# Fitting a minibinder to a helix-and-loop surface

How does a small protein grip a surface where charged and polar side chains sit beside small nonpolar patches and exposed backbone? It must cover the greasy parts without stranding polar groups away from water. That is the problem at this site on a bacterial putative pre-16S rRNA nuclease. All structures and binding outcomes here are computed, and none is measured.

Target sequence: MNHSNSTLLAFDYGQQRIGVAVGQTLVPSARPLCVLQSRQQIPDWNGISRLIQEWQPYTLIVGLPLHADGTEGMMAQAARRFARQLSGRYALPIEMIEETLSSVAASGRQRENAPKRRHTHLPIDAIAAQIILETWLAEHA

The starting binder has 64 residues, with three helices and its loops reaching the target.

Starting sequence: MAGLEPNEEVYKEMTLDELEDSIEIILYRLEKAKSYPPKERKEHVEVRIKFLKTIFKVIKEKLQ

Co-folded model of the target and the binder:
Amino acid sequence: MNHSNSTLLAFDYGQQRIGVAVGQTLVPSARPLCVLQSRQQIPDWNGISRLIQEWQPYTLIVGLPLHADGTEGMMAQAARRFARQLSGRYALPIEMIEETLSSVAASGRQRENAPKRRHTHLPIDAIAAQIILETWLAEHA
Amino acid sequence: MAGLEPNEEVYKEMTLDELEDSIEIILYRLEKAKSYPPKERKEHVEVRIKFLKTIFKVIKEKLQ
């Protein structure tokens, strides 16, 4: 019997910015939510806490940026550290999802050759988080 | 939930204010768990008590 909490948050971790997406498992869907700015490579934990309180996710998803040959580098280790911090701060399960091409796909979706849309463009990092969450949902459908 | 374990090293890097914020969030989720079916409730409560105990241990160490 599932409690009514089917909400997920997904994170595209970067040292300067963290993209966030929200979604659900009941009617599987994901959308970009926001981009949080890090200060001196320190995540905006207040911003993350506000999102956790607002959305009350059941599980958190974090992208795992691998090298093209599938090996982990410094960014993958930083993403894993970020995932441990999330788990510790919020006592929530964390799932890692390979994001080999998510930034390229997000750039394709966000690519506007005329960047004059003053209020409607979606940040690439939040779209990358959406793709991470869509990947997780597809694997757990 | 059953495999979820606290990591003391995470808490050692946090300020007291940040640890208090984490406690508030965890307590809120513990309160929500009261309405879960009994098997789910037990699992969610036990895990979160483990996290709170670890946080309090680190807070105590920081205050000496």

Each candidate is made from the incumbent, the best design so far, and compared with it. Mutations carry forward only when a candidate becomes the incumbent.

## 1. M1L

Does predicted binding rise after M1L?

Result: Yes, it rises sharply, and this candidate becomes the incumbent.

At the tip of the binder's opening loop, Met1 rests against target Pro93, and Leu1 does the same. The partner is unchanged, but leucine is branched and less flexible, so it may settle against the proline ring more readily.

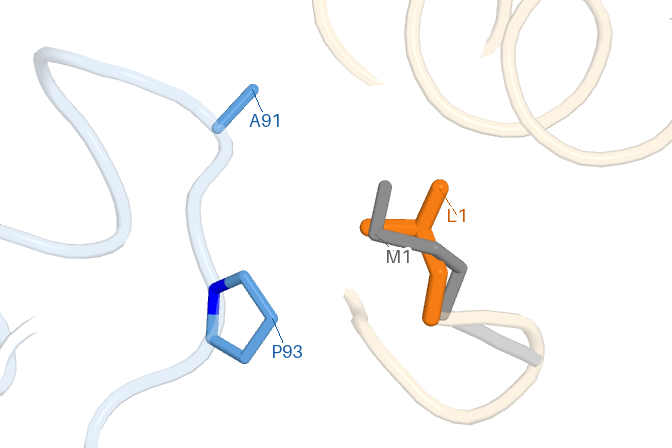
M1L beside target Ala91 and Pro93, with the old side chain gray, the new one orange and target residues blue. Throughout, dashed lines are the polar contacts of just the one model drawn; some don't hold up in repeat predictions, and the text doesn't count them.

## 2. Y28G/R29L

Can Y28G/R29L out-bind the incumbent in the model?

Result: Yes, it is predicted to, and both mutations carry forward.

In binder helix 2, Gly28 gives up the tyrosine's contact with target Gln56. Binder Arg29 hydrogen-bonds to the backbone of target Pro57 and touches Leu92, whereas Leu29 lies against target Ala91 and Leu92. Nonpolar cover may suit this patch, though neither mutation can take sole credit.

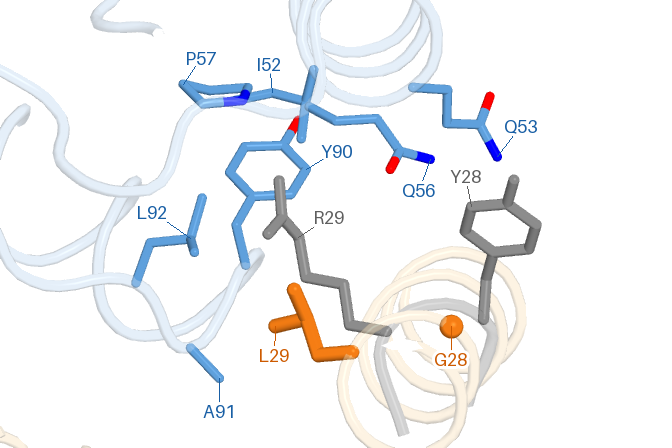
Y28G/R29L with target Gln56, Pro57, Ala91 and Leu92.

## 3. V10L/F51Q

Going by predicted binding, would I regret ordering V10L/F51Q?

Result: Probably; it gets much worse.

In the incumbent, Val10 of helix 1 meets target Gln85, and Phe51 of helix 3 covers target Ala91. The candidate cannot be placed reliably on the target. Trading an aromatic ring for an amide may remove useful packing, but the larger leucine could also contribute.

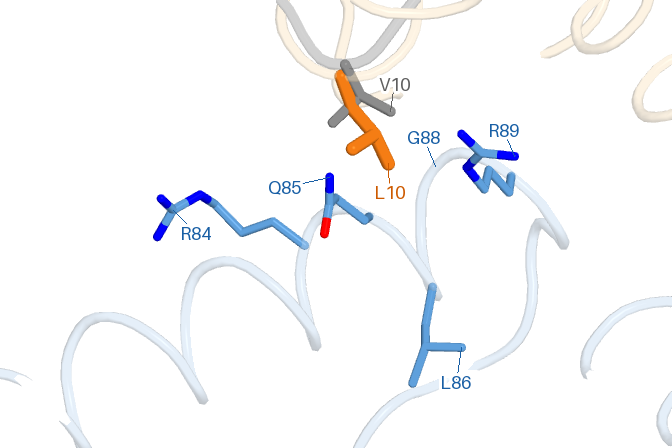
V10L overlaid on the incumbent's pose, near target Arg84, Gln85 and Gly88.

## 4. M14D

Does M14D raise modelled binding?

Result: No, it falls.

Binder Met14, in the loop after helix 1, leans on target Arg89. Asp14 forms a salt bridge with that arginine, but helix 1 contacts rearrange, and binder Glu13 loses its bridge to target Arg81. The new charge pair apparently fails to repay the disturbance.

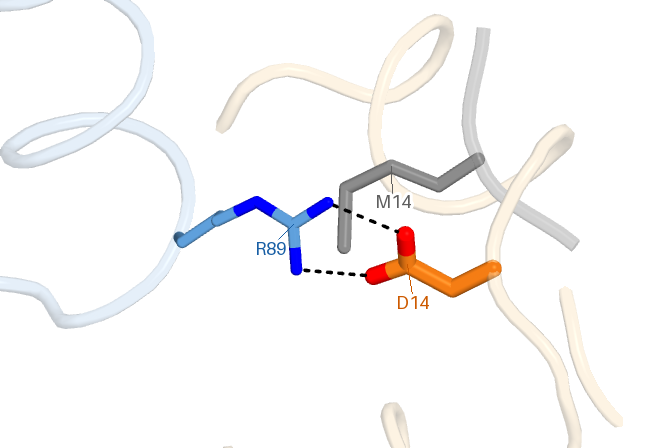
M14D beside target Arg89.

## 5. E13S/I26T

Can E13S/I26T be expected to out-bind the incumbent?

Result: No, it falls far short in the prediction.

The incumbent's Glu13, in helix 1, pairs with target Arg81, while its Ile26, in helix 2, sits against target Ala91. No dependable bound arrangement emerges for the candidate. Either the lost charge or the smaller, more polar threonine could be responsible.

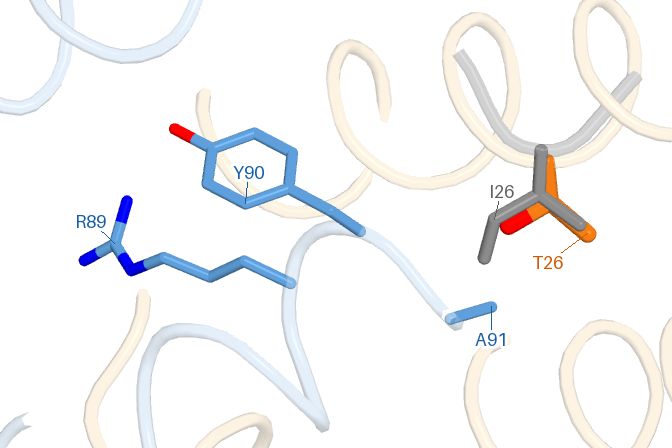
I26T overlaid on the incumbent's pose, with target Arg89, Tyr90 and Ala91.

## 6. E18W

Is E18W an order I'd regret, judging by computed binding?

Result: Probably; it drops steeply.

Glu18 in binder helix 2 forms a salt bridge with target Arg89. Tryptophan removes the negative charge and adds a bulky ring, and the binder's placement becomes uncertain. This suggests that the charge pair helps position the helix.

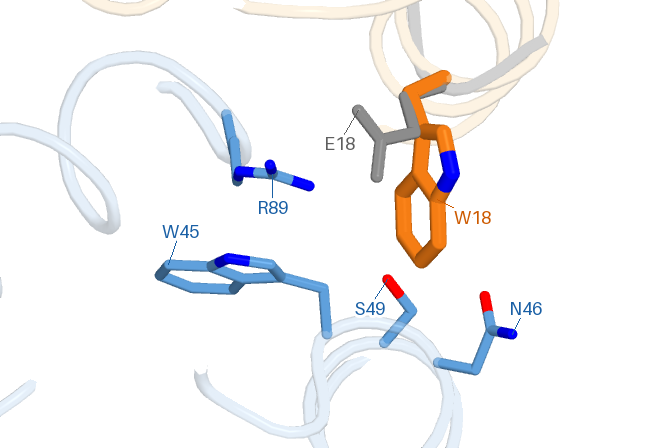
E18W laid onto the incumbent's pose, near target Trp45, Asn46, Ser49 and Arg89.

## 7. I26L

Does computed binding go up with I26L?

Result: No, it falls sharply.

Either side chain at this helix 2 position reaches target Ala91. However, binder Leu29 loses target Leu92, while binder Lys32 gains contact with target Gln56. Moving a branch by one carbon may be enough to change how the helix sits.

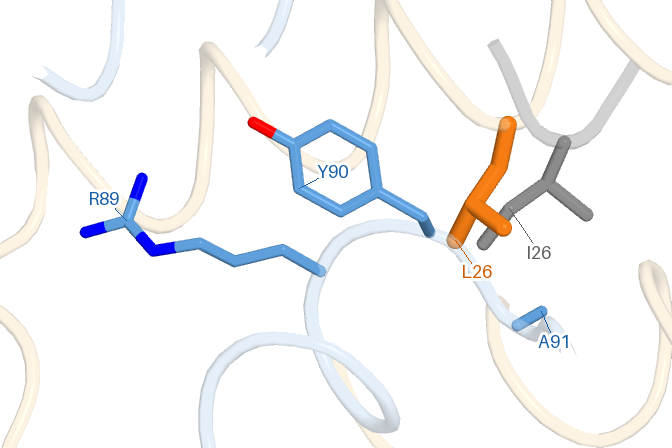
I26L beside target Arg89, Tyr90 and Ala91.

## 8. K32T

Can K32T beat the incumbent's predicted binding?

Result: No, it falls short.

Lys32 in binder helix 2 only grazes target Asn5 and Gln56, and Thr32 just brushes Gln56. Such faint contacts explain little. Threonine's lower preference for helices is a possible cause.

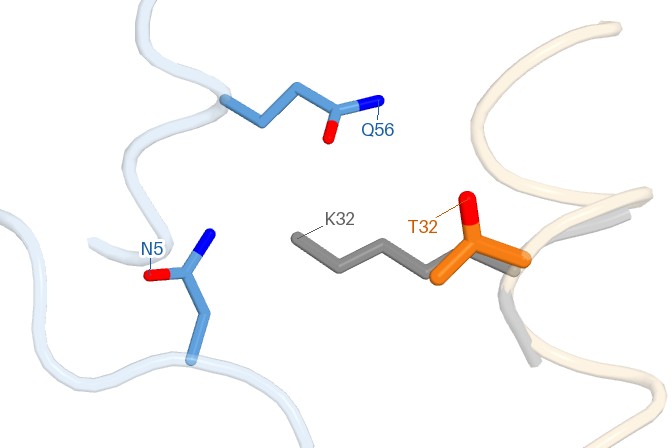
K32T with target Asn5 and Gln56.

## 9. L4R

Would the binding prediction make me regret ordering L4R?

Result: Probably; predicted binding is far weaker.

Leu4 in the binder's opening loop nestles against target Leu92 and Pro93, whereas Arg4 hardly reaches Pro93. Binder Leu1 also leaves that proline, and binder Arg48 loses its hydrogen bond to the target's Ala91 backbone. Despite new contacts elsewhere, a charged group seems poorly matched to this nonpolar patch.

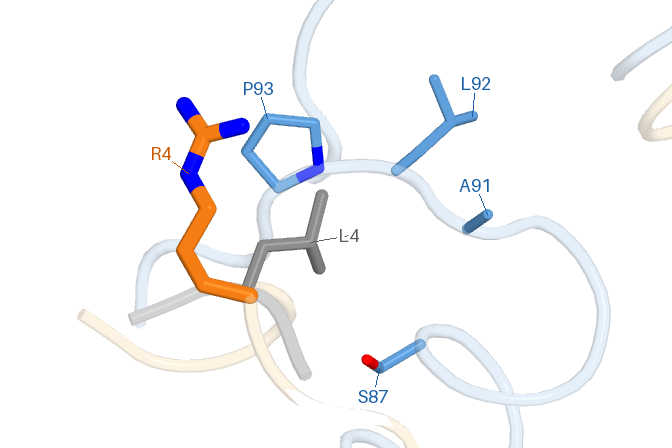
L4R near target Ser87, Ala91, Leu92 and Pro93.

## 10. I25Q

Is binding predicted to rise after I25Q?

Result: No, it is predicted to fall.

Ile25 in binder helix 2 spans target Ser49, Gln53 and Tyr90. Gln25 keeps only Tyr90, although binder Asp21 gains a hydrogen bond to target Ser49. A branched hydrocarbon appears to fill this space better, even among polar neighbours.

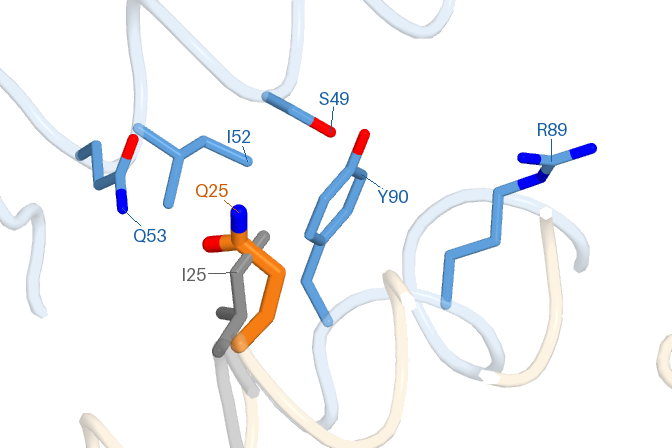
I25Q among target Ser49, Ile52, Gln53 and Tyr90.

## 11. E40Y

Can E40Y out-bind the incumbent when modelled?

Result: No, its modelled binding falls short.

Glu40 in binder helix 3 skims target Met1 and Asn2, while Tyr40 finds no lasting partner on the target. These marginal contacts do not explain the decline.

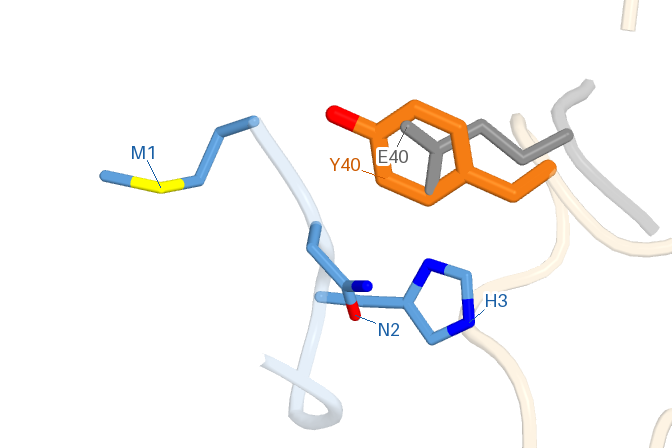
E40Y near target Met1, Asn2 and His3.

## 12. M14Q

On expected binding, is M14Q something I'd regret ordering?

Result: Probably; it worsens greatly.

Gln14 still lies against target Arg89, as the binder's loop methionine does. Yet binder Ser22 stops packing against that arginine, and binder Glu13 loses its bridge to target Arg81, despite gains elsewhere. With aspartate also unfavourable, position 14 seems to prefer a nonpolar side chain.

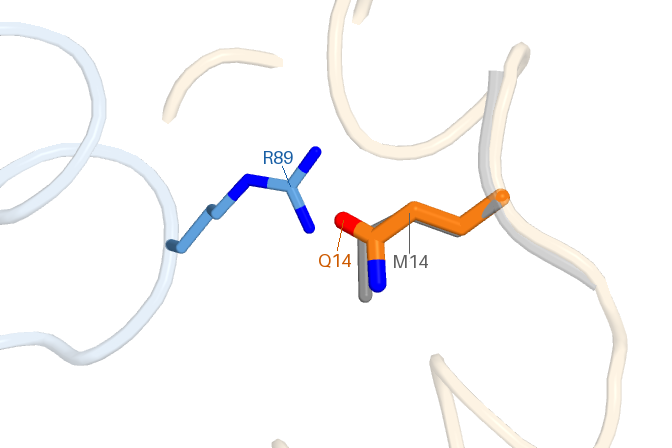
M14Q beside target Arg89, with the old binder laid onto the new pose.

## 13. L4W/Y11N

Does modelled binding climb with L4W/Y11N?

Result: No, it declines.

Binder Trp4 exchanges leucine's contacts with target Leu92 and Pro93 for contact with Ala91 and hydrogen bonding to Ser87. In binder helix 1, Asn11 keeps the tyrosine's hydrogen bond to the target's Gly88 backbone but loses its packing there. Hydrogen bonds may not compensate for lost nonpolar fit, though the mutations' effects cannot be separated.

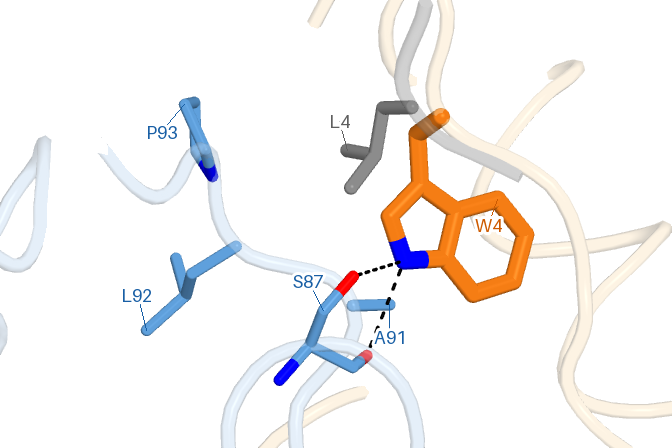
L4W with target Ser87, Ala91, Leu92 and Pro93.

## 14. Y11P

Can Y11P surpass the incumbent in computed binding?

Result: No, it falls far short.

Binder Tyr11 both covers target Gly88 and hydrogen-bonds to its backbone. With proline, the model finds no convincing placement. Proline lacks the aromatic ring and hydroxyl, and may also distort helix 1.

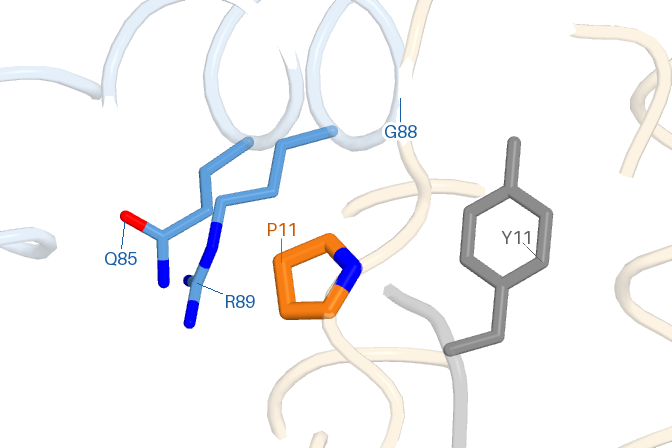
Y11P overlaid on the incumbent's pose, near target Gln85, Gly88 and Arg89.

## 15. L1M/E18S

Would I regret ordering L1M/E18S, given its modelled binding?

Result: Probably; it is much poorer.

The incumbent's Leu1 touches target Pro93 and its Glu18 pairs with target Arg89, but the candidate has no trustworthy pose. Restoring methionine undoes an earlier gain, and serine removes the charge. The parallel with E18W points toward the salt bridge without isolating it.

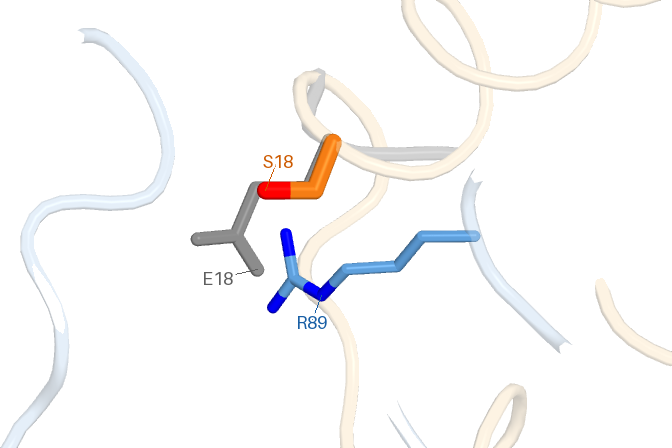
E18S laid onto the incumbent's pose, beside target Arg89.

## 16. V10I/F51L

Does predicted binding increase after V10I/F51L?

Result: No, it falls.

Binder Ile10 adds target Arg84 to valine's contact with Gln85, and binder Leu51 meets target Ala91 as phenylalanine does. However, the binder shifts: its Leu1 leaves target Pro93, and its Ile25 leaves target Ser49 and Gln53. Those losses may explain the decline, but this candidate alone cannot assign them to either mutation.

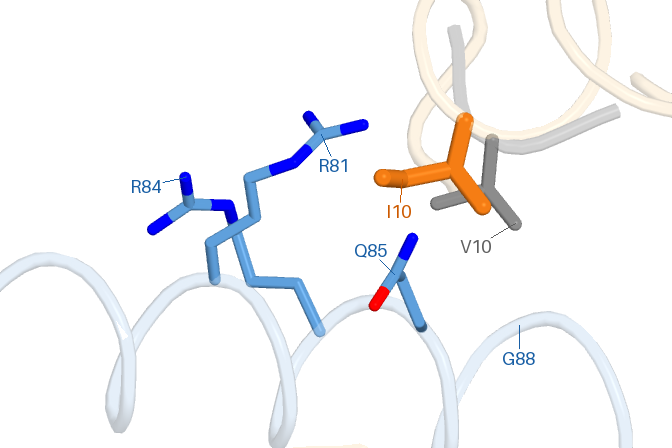
V10I with target Arg81, Arg84, Gln85 and Gly88.

## 17. V10I

Can V10I alone out-bind the incumbent in the prediction?

Result: Yes, it can, and it becomes the incumbent.

Where binder Val10 rests on target Gln85, Ile10 lightly brushes Arg84, Gln85, Gly88 and Arg89. The gain may arise along binder helix 2: Asp21 meets target Ser49, Glu24 hydrogen-bonds to target Gln53, and Ile25 reaches target Ile52. Binder Glu13 loses its bridge to target Arg81, and binder Ser22 its packing against target Arg89, so neither contact seems essential. The comparison also implicates F51L in the previous decline.

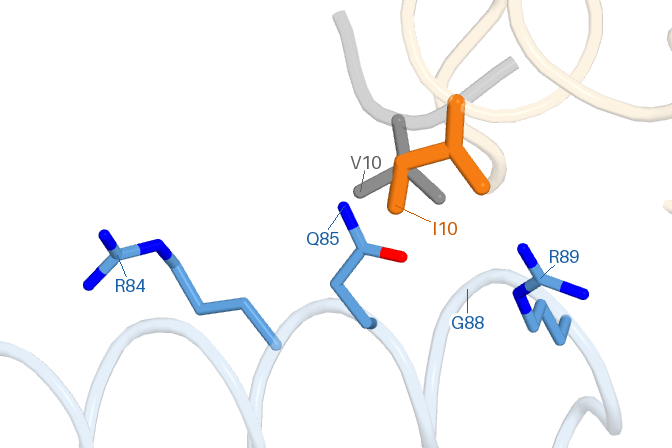
V10I near target Arg84, Gln85, Gly88 and Arg89.

## 18. Y36L

Is Y36L an order I'd regret, as far as predicted binding goes?

Result: Probably; it gets far worse.

The incumbent's Tyr36, in the loop after helix 2, hydrogen-bonds to target Asn5, while Leu36 makes no persistent contact. Binder Asp21 also loses target Ser49, and binder Ile26 loses target Tyr90. The tyrosine may act as a tether that steadies the helix.

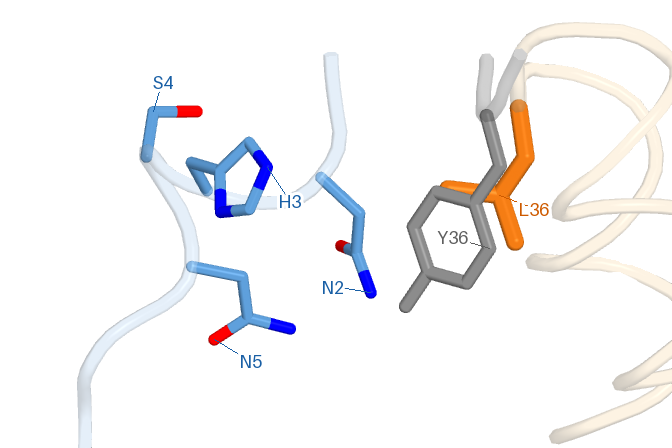
Y36L near target Asn2, His3, Ser4 and Asn5.

## Which design comes out best?

Candidate 17, carrying M1L/V10I/Y28G/R29L, is predicted to bind far better than the start, and its interface is modelled with confidence.

Final sequence: LAGLEPNEEIYKEMTLDELEDSIEIILGLLEKAKSYPPKERKEHVEVRIKFLKTIFKVIKEKLQ

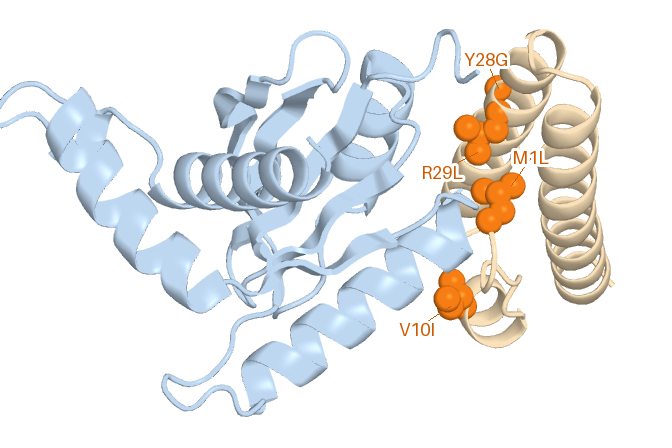
The final complex, with the target pale blue, the binder pale orange and side chains that differ from the start as orange spheres.

## What does this target want from a binder?

The predictions favor closely fitted nonpolar side chains over the target's Ala91–Pro93 loop, supplied by binder Leu1, Leu4, Ile26, Leu29 and Phe51. Binder Ile25 extends that cover across target Ser49, Ile52, Gln53 and Tyr90, and isoleucine is preferred to valine at binder position 10.

Around target Gly88 and Arg89, they favor an aromatic hydrogen-bond donor at binder Tyr11, a flexible nonpolar chain at Met14 and a negative charge at Glu18. At the edge, they favor keeping binder Tyr36 and Lys32, which hydrogen-bond to target Asn5 and the Gln56 backbone, respectively. Binder Ser22, Glu24 and Arg48 also make hydrogen bonds, though no mutation tests them.

The predictions argue against polar replacements at binder positions 4, 14 and 25, losing the charge at 18, and proline at 11. Even conservative swaps to leucine at 26 or 51 are disfavored, which suggests that this surface selects for side-chain shape as well as hydrophobicity.